# Mutating a nanobody against a HicB-like antitoxin

The target is a HicB-like antitoxin of toxin-antitoxin system domain-containing protein.

Target sequence: MKTVLYRVILRPEPEGGYTAFVPTLPGCITYGADVDDAMAMAREAIELYVESLVAHGEEVPTEEGTLEYALTVNYAEAAGVNA

Starting nanobody, numbered sequentially: EVQLVESGGGLVQPGGSLTLSCAASGFTSEIANMAWYRQAPGKKRELVAGIFPLDAKQYMDSVKGRFTISRDNAKNSVYLQMNSLRAEDTAVYYCAAATETGVDLSLYWGQGTLVTVSS

A model of the two together, with the target as the first chain:
Amino acid sequence: MKTVLYRVILRPEPEGGYTAFVPTLPGCITYGADVDDAMAMAREAIELYVESLVAHGEEVPTEEGTLEYALTVNYAEAAGVNA
Amino acid sequence: EVQLVESGGGLVQPGGSLTLSCAASGFTSEIANMAWYRQAPGKKRELVAGIFPLDAKQYMDSVKGRFTISRDNAKNSVYLQMNSLRAEDTAVYYCAAATETGVDLSLYWGQGTLVTVSS
Repeated sequence: MKTVLYRVILRPEPEGGYTAFVPTLPGCITYGADVDDAMAMAREAIELYVESLVAHGEEVPTEEGTLEYALTVNYAEAAGVNA
Repeated sequence: EVQLVESGGGLVQPGGSLTLSCAASGFTSEIANMAWYRQAPGKKRELVAGIFPLDAKQYMDSVKGRFTISRDNAKNSVYLQMNSLRAEDTAVYYCAAATETGVDLSLYWGQGTLVTVSS
């Protein structure tokens, strides 16, 4: 058994819930009605995705050596926005 | 213009079967995956089945063994074969498609098709 870490990004949707996507696994995208659901769906999606890669003889991408940073920037807001 | 058009919904008796279809058109980016969701009145929208690259398939627990998702890439279509239908499967079923191009991640929804399971 091998343990692999993947980043999961949750994006809130206008209709509610979250789209979950996994940057290191292209096309590994799913959805959940709340954070807990989205993370559960993402975990299952990742497992199925990796199983399929192995079954097809594909290499399993990893995040080894990947660095993640959060940057704070300032910007000027445009003057009022009207419809 | 991006469109997802569902079809195949209807009224069916418990234990019956239906096949849902969804045709995707107007996409300028590659469709990364497709899925079926459902929403019953007063409930949250929930995943029914999804199909990922290399034919990896995800199913909610309550439909495993009863529902089968498939995709025809030549037709940009996704299908949901629903067998052994139960009253609790009654819902509006939505087709969903996701695109992923660089930093552009988009989730698209169809208008839905109603499935009613009632005797």

Every structure and outcome here is a computational prediction, with no experiment to confirm it.

## Round 1: F52S

In the binder's CDR2 loop, F52 rests against target C28 and A45. Replacing it with serine is predicted to destabilize the complex severely, so the starting design remains the baseline. The variant has no reliable pose, perhaps because a small polar side chain leaves the ring's nonpolar site unfilled.

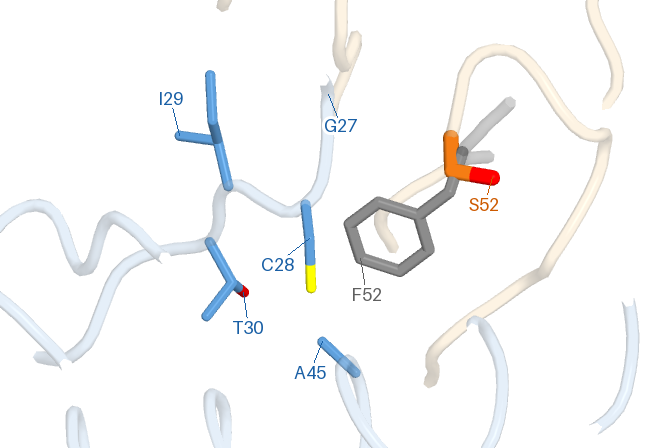
F52S beside target G27, C28 and A45, with the old side chain gray, the new one orange and target residues blue. Here and below, any dashes link polar atoms that lie close in one sampled model; a bond that most other predictions lack is treated as absent in the text.

## Round 2: A32V, Q58F and Y59H

Binder Q58 hydrogen-bonds to target E44 and the M41 backbone. Binder A32 only grazes target G27 and I29, as Y59 does E44. The triple mutant comes out ahead in the prediction and becomes the baseline.

V32 now packs against target G27, F58 meets E44 without the hydrogen bonds, and H59 has no lasting contact. Binder K44 also gains a salt bridge to target D37. These additions may outweigh the lost bonds, but no single mutation can take the credit.

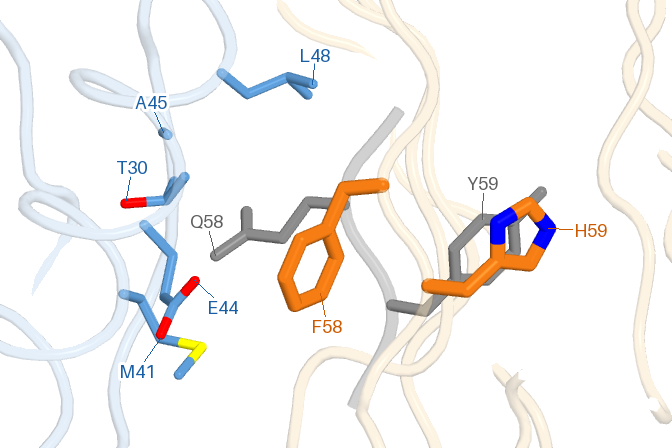
Q58F and Y59H near target M41, E44 and L48.

## Round 3: F52A

Alanine replaces binder F52, which now lies against target T30, A45 and L48. Predicted binding is much weaker, and the baseline stands. No convincing pose emerges, suggesting that this version of the binder depends on the ring's packing.

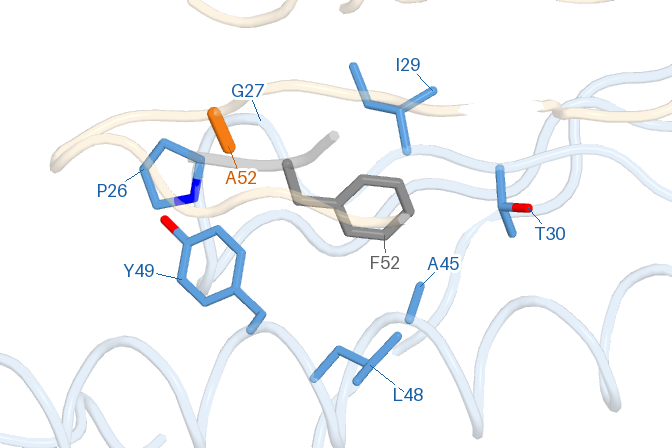
F52A with target T30, A45, L48 and Y49.

## Round 4: L54S and K57M

Binder L54 leans on L53 and H56 of a target helix, while K57 brushes target L48. The pair comes out behind in the prediction and is dropped. S54 only skims target S52, and M57 finds no steady partner. Losing leucine's hydrophobic contact is a plausible cause, though the two effects are not separated.

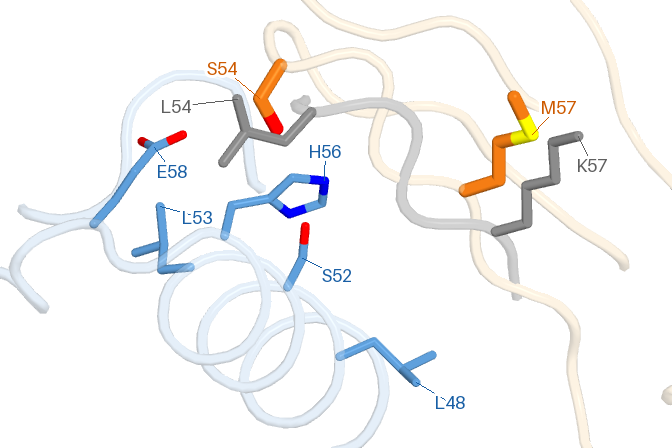
L54S and K57M along target L48, S52, L53 and H56.

## Round 5: F52A and F58Q

Binder F52 covers target T30, A45 and L48, and F58 touches target E44. Combining alanine at 52 with a return to glutamine at 58 is predicted to stabilize the complex greatly. Both are carried forward.

A52 tucks against target Y49. Q58 hydrogen-bonds to target T30, E44 and the M41 backbone, and packs against A45 and L48. This variant differs from round 3 only at 58, so glutamine makes the difference when alanine occupies 52. It probably takes over space the F52 ring vacates, which shows why a mutation must be judged with its neighbors.

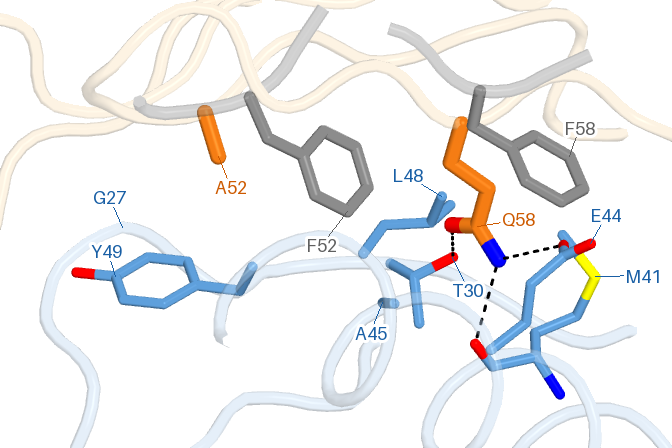
F52A and F58Q among target T30, M41, E44 and Y49.

## Round 6: E100Q

In CDR3, binder E100 contacts target P26 and hydrogen-bonds to the G27 backbone. With glutamine, predicted binding is improved, giving a new baseline. Q100 bonds to the backbones of both target V22 and G27. The likely reason is that an amide can donate hydrogen bonds to backbone carbonyls, which a charged carboxylate cannot.

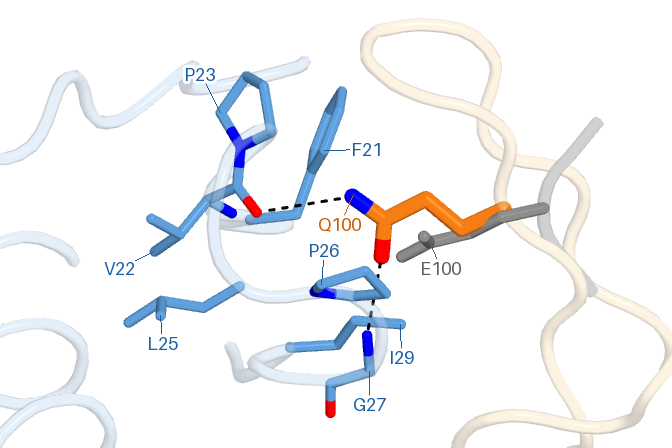
E100Q beside target V22, P26 and G27.

## Round 7: V32S and Q58Y

Binder V32, in CDR1, sits on target P26 and G27, while Q58 bonds to target T30, M41 and E44. Predicted binding is sharply reduced, and neither mutation is kept. With no trustworthy pose, the cause is uncertain: tyrosine may be too bulky for glutamine's site, and serine offers less nonpolar surface than valine.

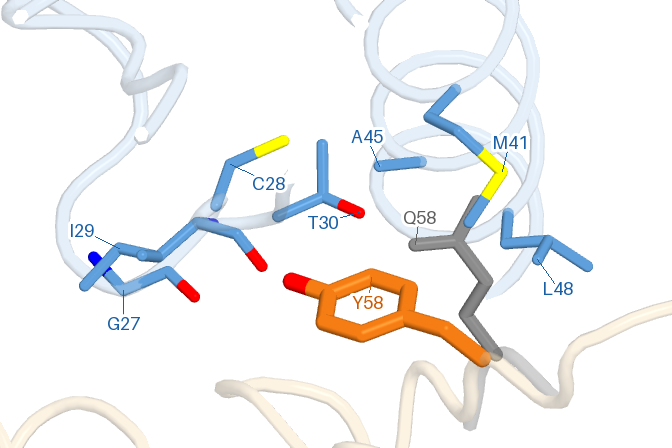
Q58Y laid onto the earlier design's pose, near target T30, M41, A45 and L48.

## Round 8: Q58R, Q100E and L107F

Binder Q58 and Q100 hydrogen-bond around target E44 and G27, respectively, whereas L107 lightly touches target R11, E13 and T19. The variant falls far behind in the prediction and is set aside. It cannot be placed reliably on the target. Q100E undoes the gain of round 6, and arginine may not fit at 58, but each mutation's share is unknown.

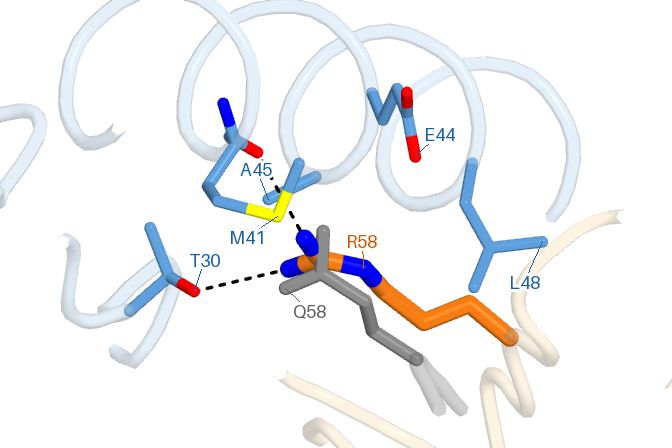
Q58R with target T30, M41 and E44.

## Round 9: K57W

Binder K57 makes only glancing contact with target L48. Tryptophan is predicted to destabilize the complex, so lysine stays. W57 touches L48 just as lightly, and the contacts do not explain the loss.

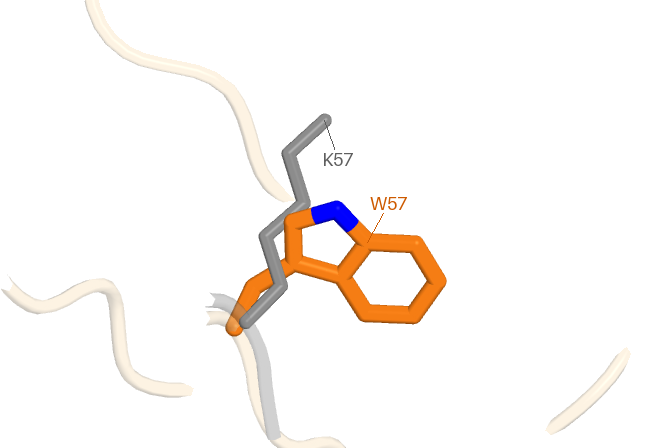
K57W, with no target residue close enough to be drawn.

## Round 10: A52Y

Tyrosine replaces binder A52, which nestles against target Y49. Predicted binding is far weaker, and the baseline keeps alanine. Y52 meets target A45 instead, while binder N33 loses packing against target G27 and I29, as does L47 against T30. Although some backbone hydrogen bonds return, the ring seems to force a less favorable seating.

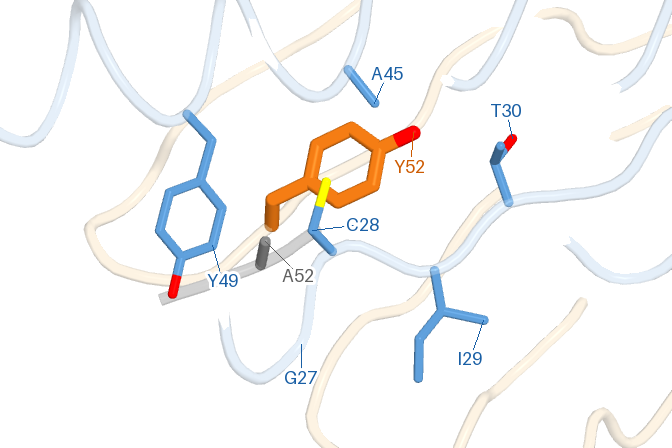
A52Y near target G27, I29, A45 and Y49.

## Round 11: A52V and G102R

Binder A52 contacts target Y49, and G102 lies at the edge of target F21 and P23. Together the mutations are predicted to destabilize the complex strongly, and both are discarded.

V52 reaches target G27 and Y49, while R102 has no consistent partner. Binder Q58 loses its packing against target A45, and Q100 its bond to V22. Valine's branching may crowd the site, though replacing glycine could also distort CDR3.

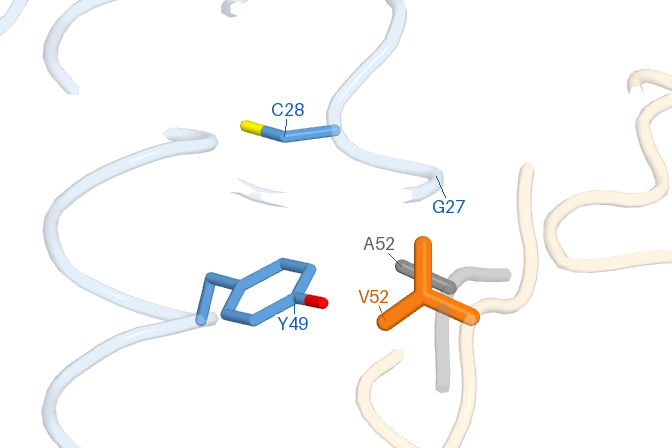
A52V beside target G27, C28 and Y49.

## Round 12: A56Y

Binder A56 scarcely reaches target L48, Y49 and S52. The tyrosine variant comes out far behind in the prediction, leaving the baseline in place. Y56 packs against target L48 and Y49, but binder A52 and P53 both lose Y49, and P53 also loses G27. The ring apparently gains its contacts by displacing its neighbors.

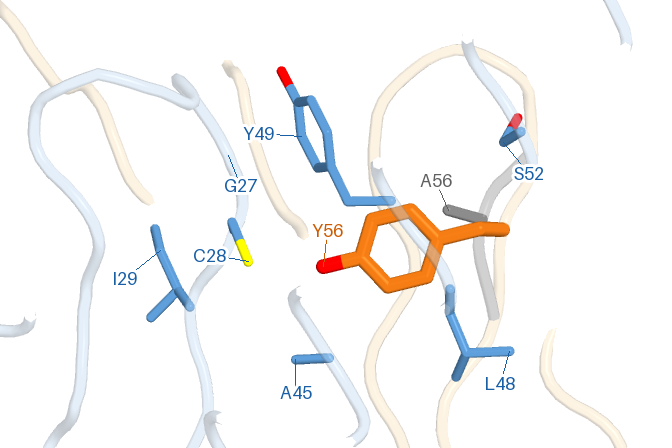
A56Y with target G27, L48, Y49 and S52.

## Round 13: V103I and L105Y

Binder V103 touches target I9 and P23. Binder L105 lies across target strand residues R11, F21 and I29, with its backbone bonded to R11. Predicted binding is reduced, so the pair is not retained.

I103 keeps only P23, and Y105 trades I29 for target T19. Binder D104 gains a salt bridge to target R11, while R45 loses one to E15. A poorer hydrophobic fit on the strands may be responsible.

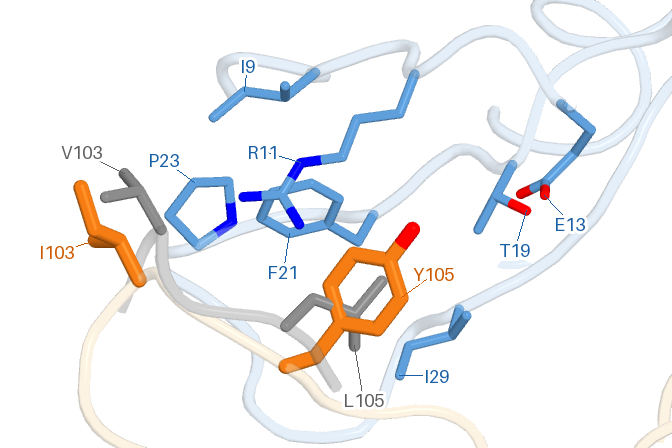
V103I and L105Y over target I9, R11, F21, P23 and I29.

## Round 14: L105Y

Here binder L105, the partner of target R11, F21 and I29, changes alone. Predicted binding is much weaker, and leucine remains. Y105 keeps the backbone bond but again swaps I29 for T19, and the salt bridge to target E15 again disappears. Leucine's shape probably suits this patch better. The milder loss in round 13 suggests that V103I partly offsets the tyrosine.

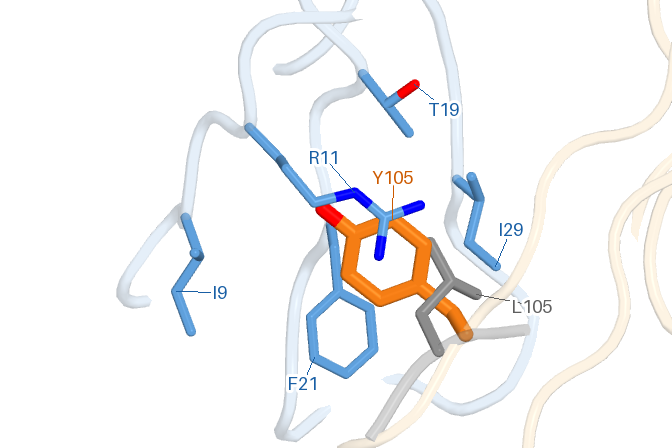
L105Y near target R11, T19, F21 and I29.

## Round 15: D55G and G102H

Both binder residues are peripheral: D55 grazes target S52, and G102 skims target F21 and P23. The mutations are predicted to destabilize the complex severely, and the baseline holds. No dependable pose is available to explain why. Adding one glycine and removing another might alter the shapes of both loops.

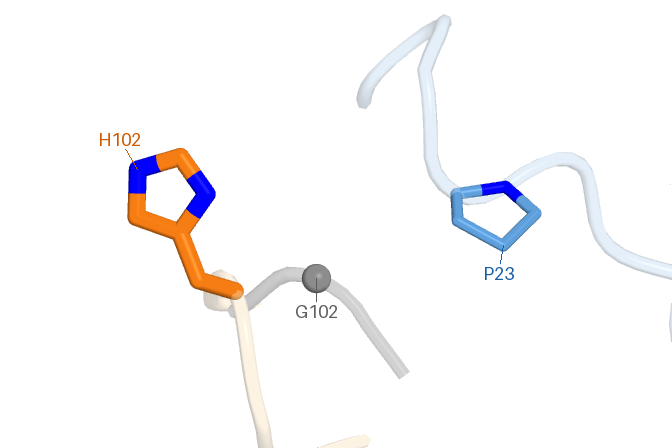
G102H beside target P23.

## Round 16: P53I, Q58M and A98Y

Binder P53 rests on target G27 and Y49, Q58 bonds to target T30, M41 and E44, and A98 brushes target I29. Predicted binding is greatly reduced, and none of the three is adopted.

I53 retains only Y49, and Y98 packs against I29. M58 preserves glutamine's packing but none of its hydrogen bonds. That loss is a likely contributor, although removing proline could also loosen CDR2.

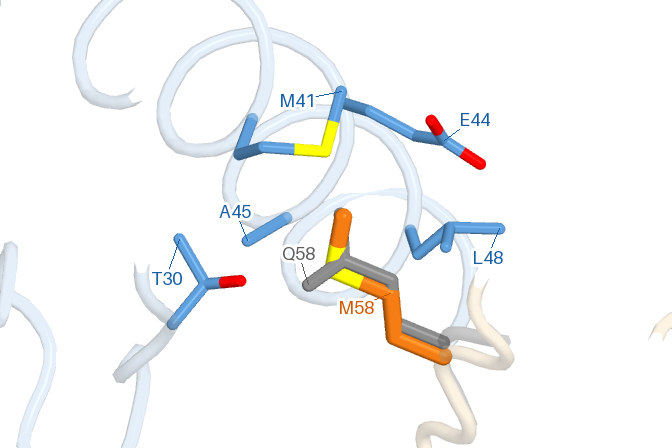
Q58M among target T30, M41, E44, A45 and L48.

## The best design and what the target wants

The round 6 design is best overall, with predicted binding far stronger than at the start. It carries A32V, F52A, Y59H and E100Q.

Final sequence: EVQLVESGGGLVQPGGSLTLSCAASGFTSEIVNMAWYRQAPGKKRELVAGIAPLDAKQHMDSVKGRFTISRDNAKNSVYLQMNSLRAEDTAVYYCAAATQTGVDLSLYWGQGTLVTVSS

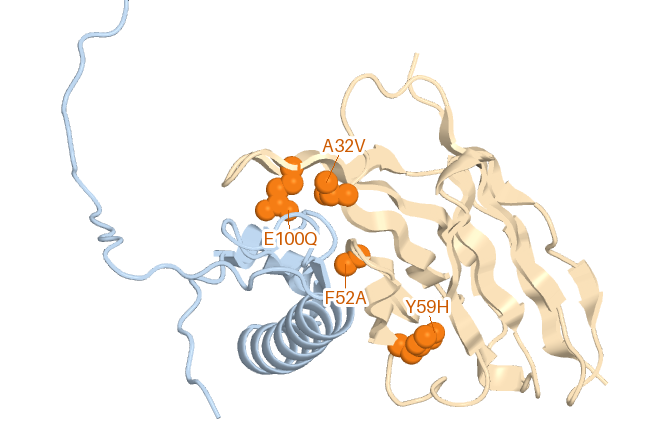
The final complex, with the target pale blue, the binder pale orange and side chains that differ from the start as orange spheres.

Against the target's helix, the predictions favor glutamine at binder 58, bonding to target T30, M41 and E44, paired with alanine at 52. Smallness at 52 is not enough by itself: alanine fares poorly beside F58, as does serine in the starting design. Binder P53 and L54 extend the nonpolar contact to target Y49, L53 and H56.

At the target's V22 to G27 loop, the predictions favor a neutral amide at binder 100 to bond with the backbone, with V32 and N33 making contacts alongside. On the target's strands, they favor leucine at binder 105, accompanied by V103.

They argue against tyrosine at binder 52, 56 or 105, tryptophan at 57, and giving up Q58's hydrogen bonds once A52 is present. Lightly contacting positions such as D55 and G102 also deserve caution, though they change only in combination. An added contact is worth little if it dislodges those around it.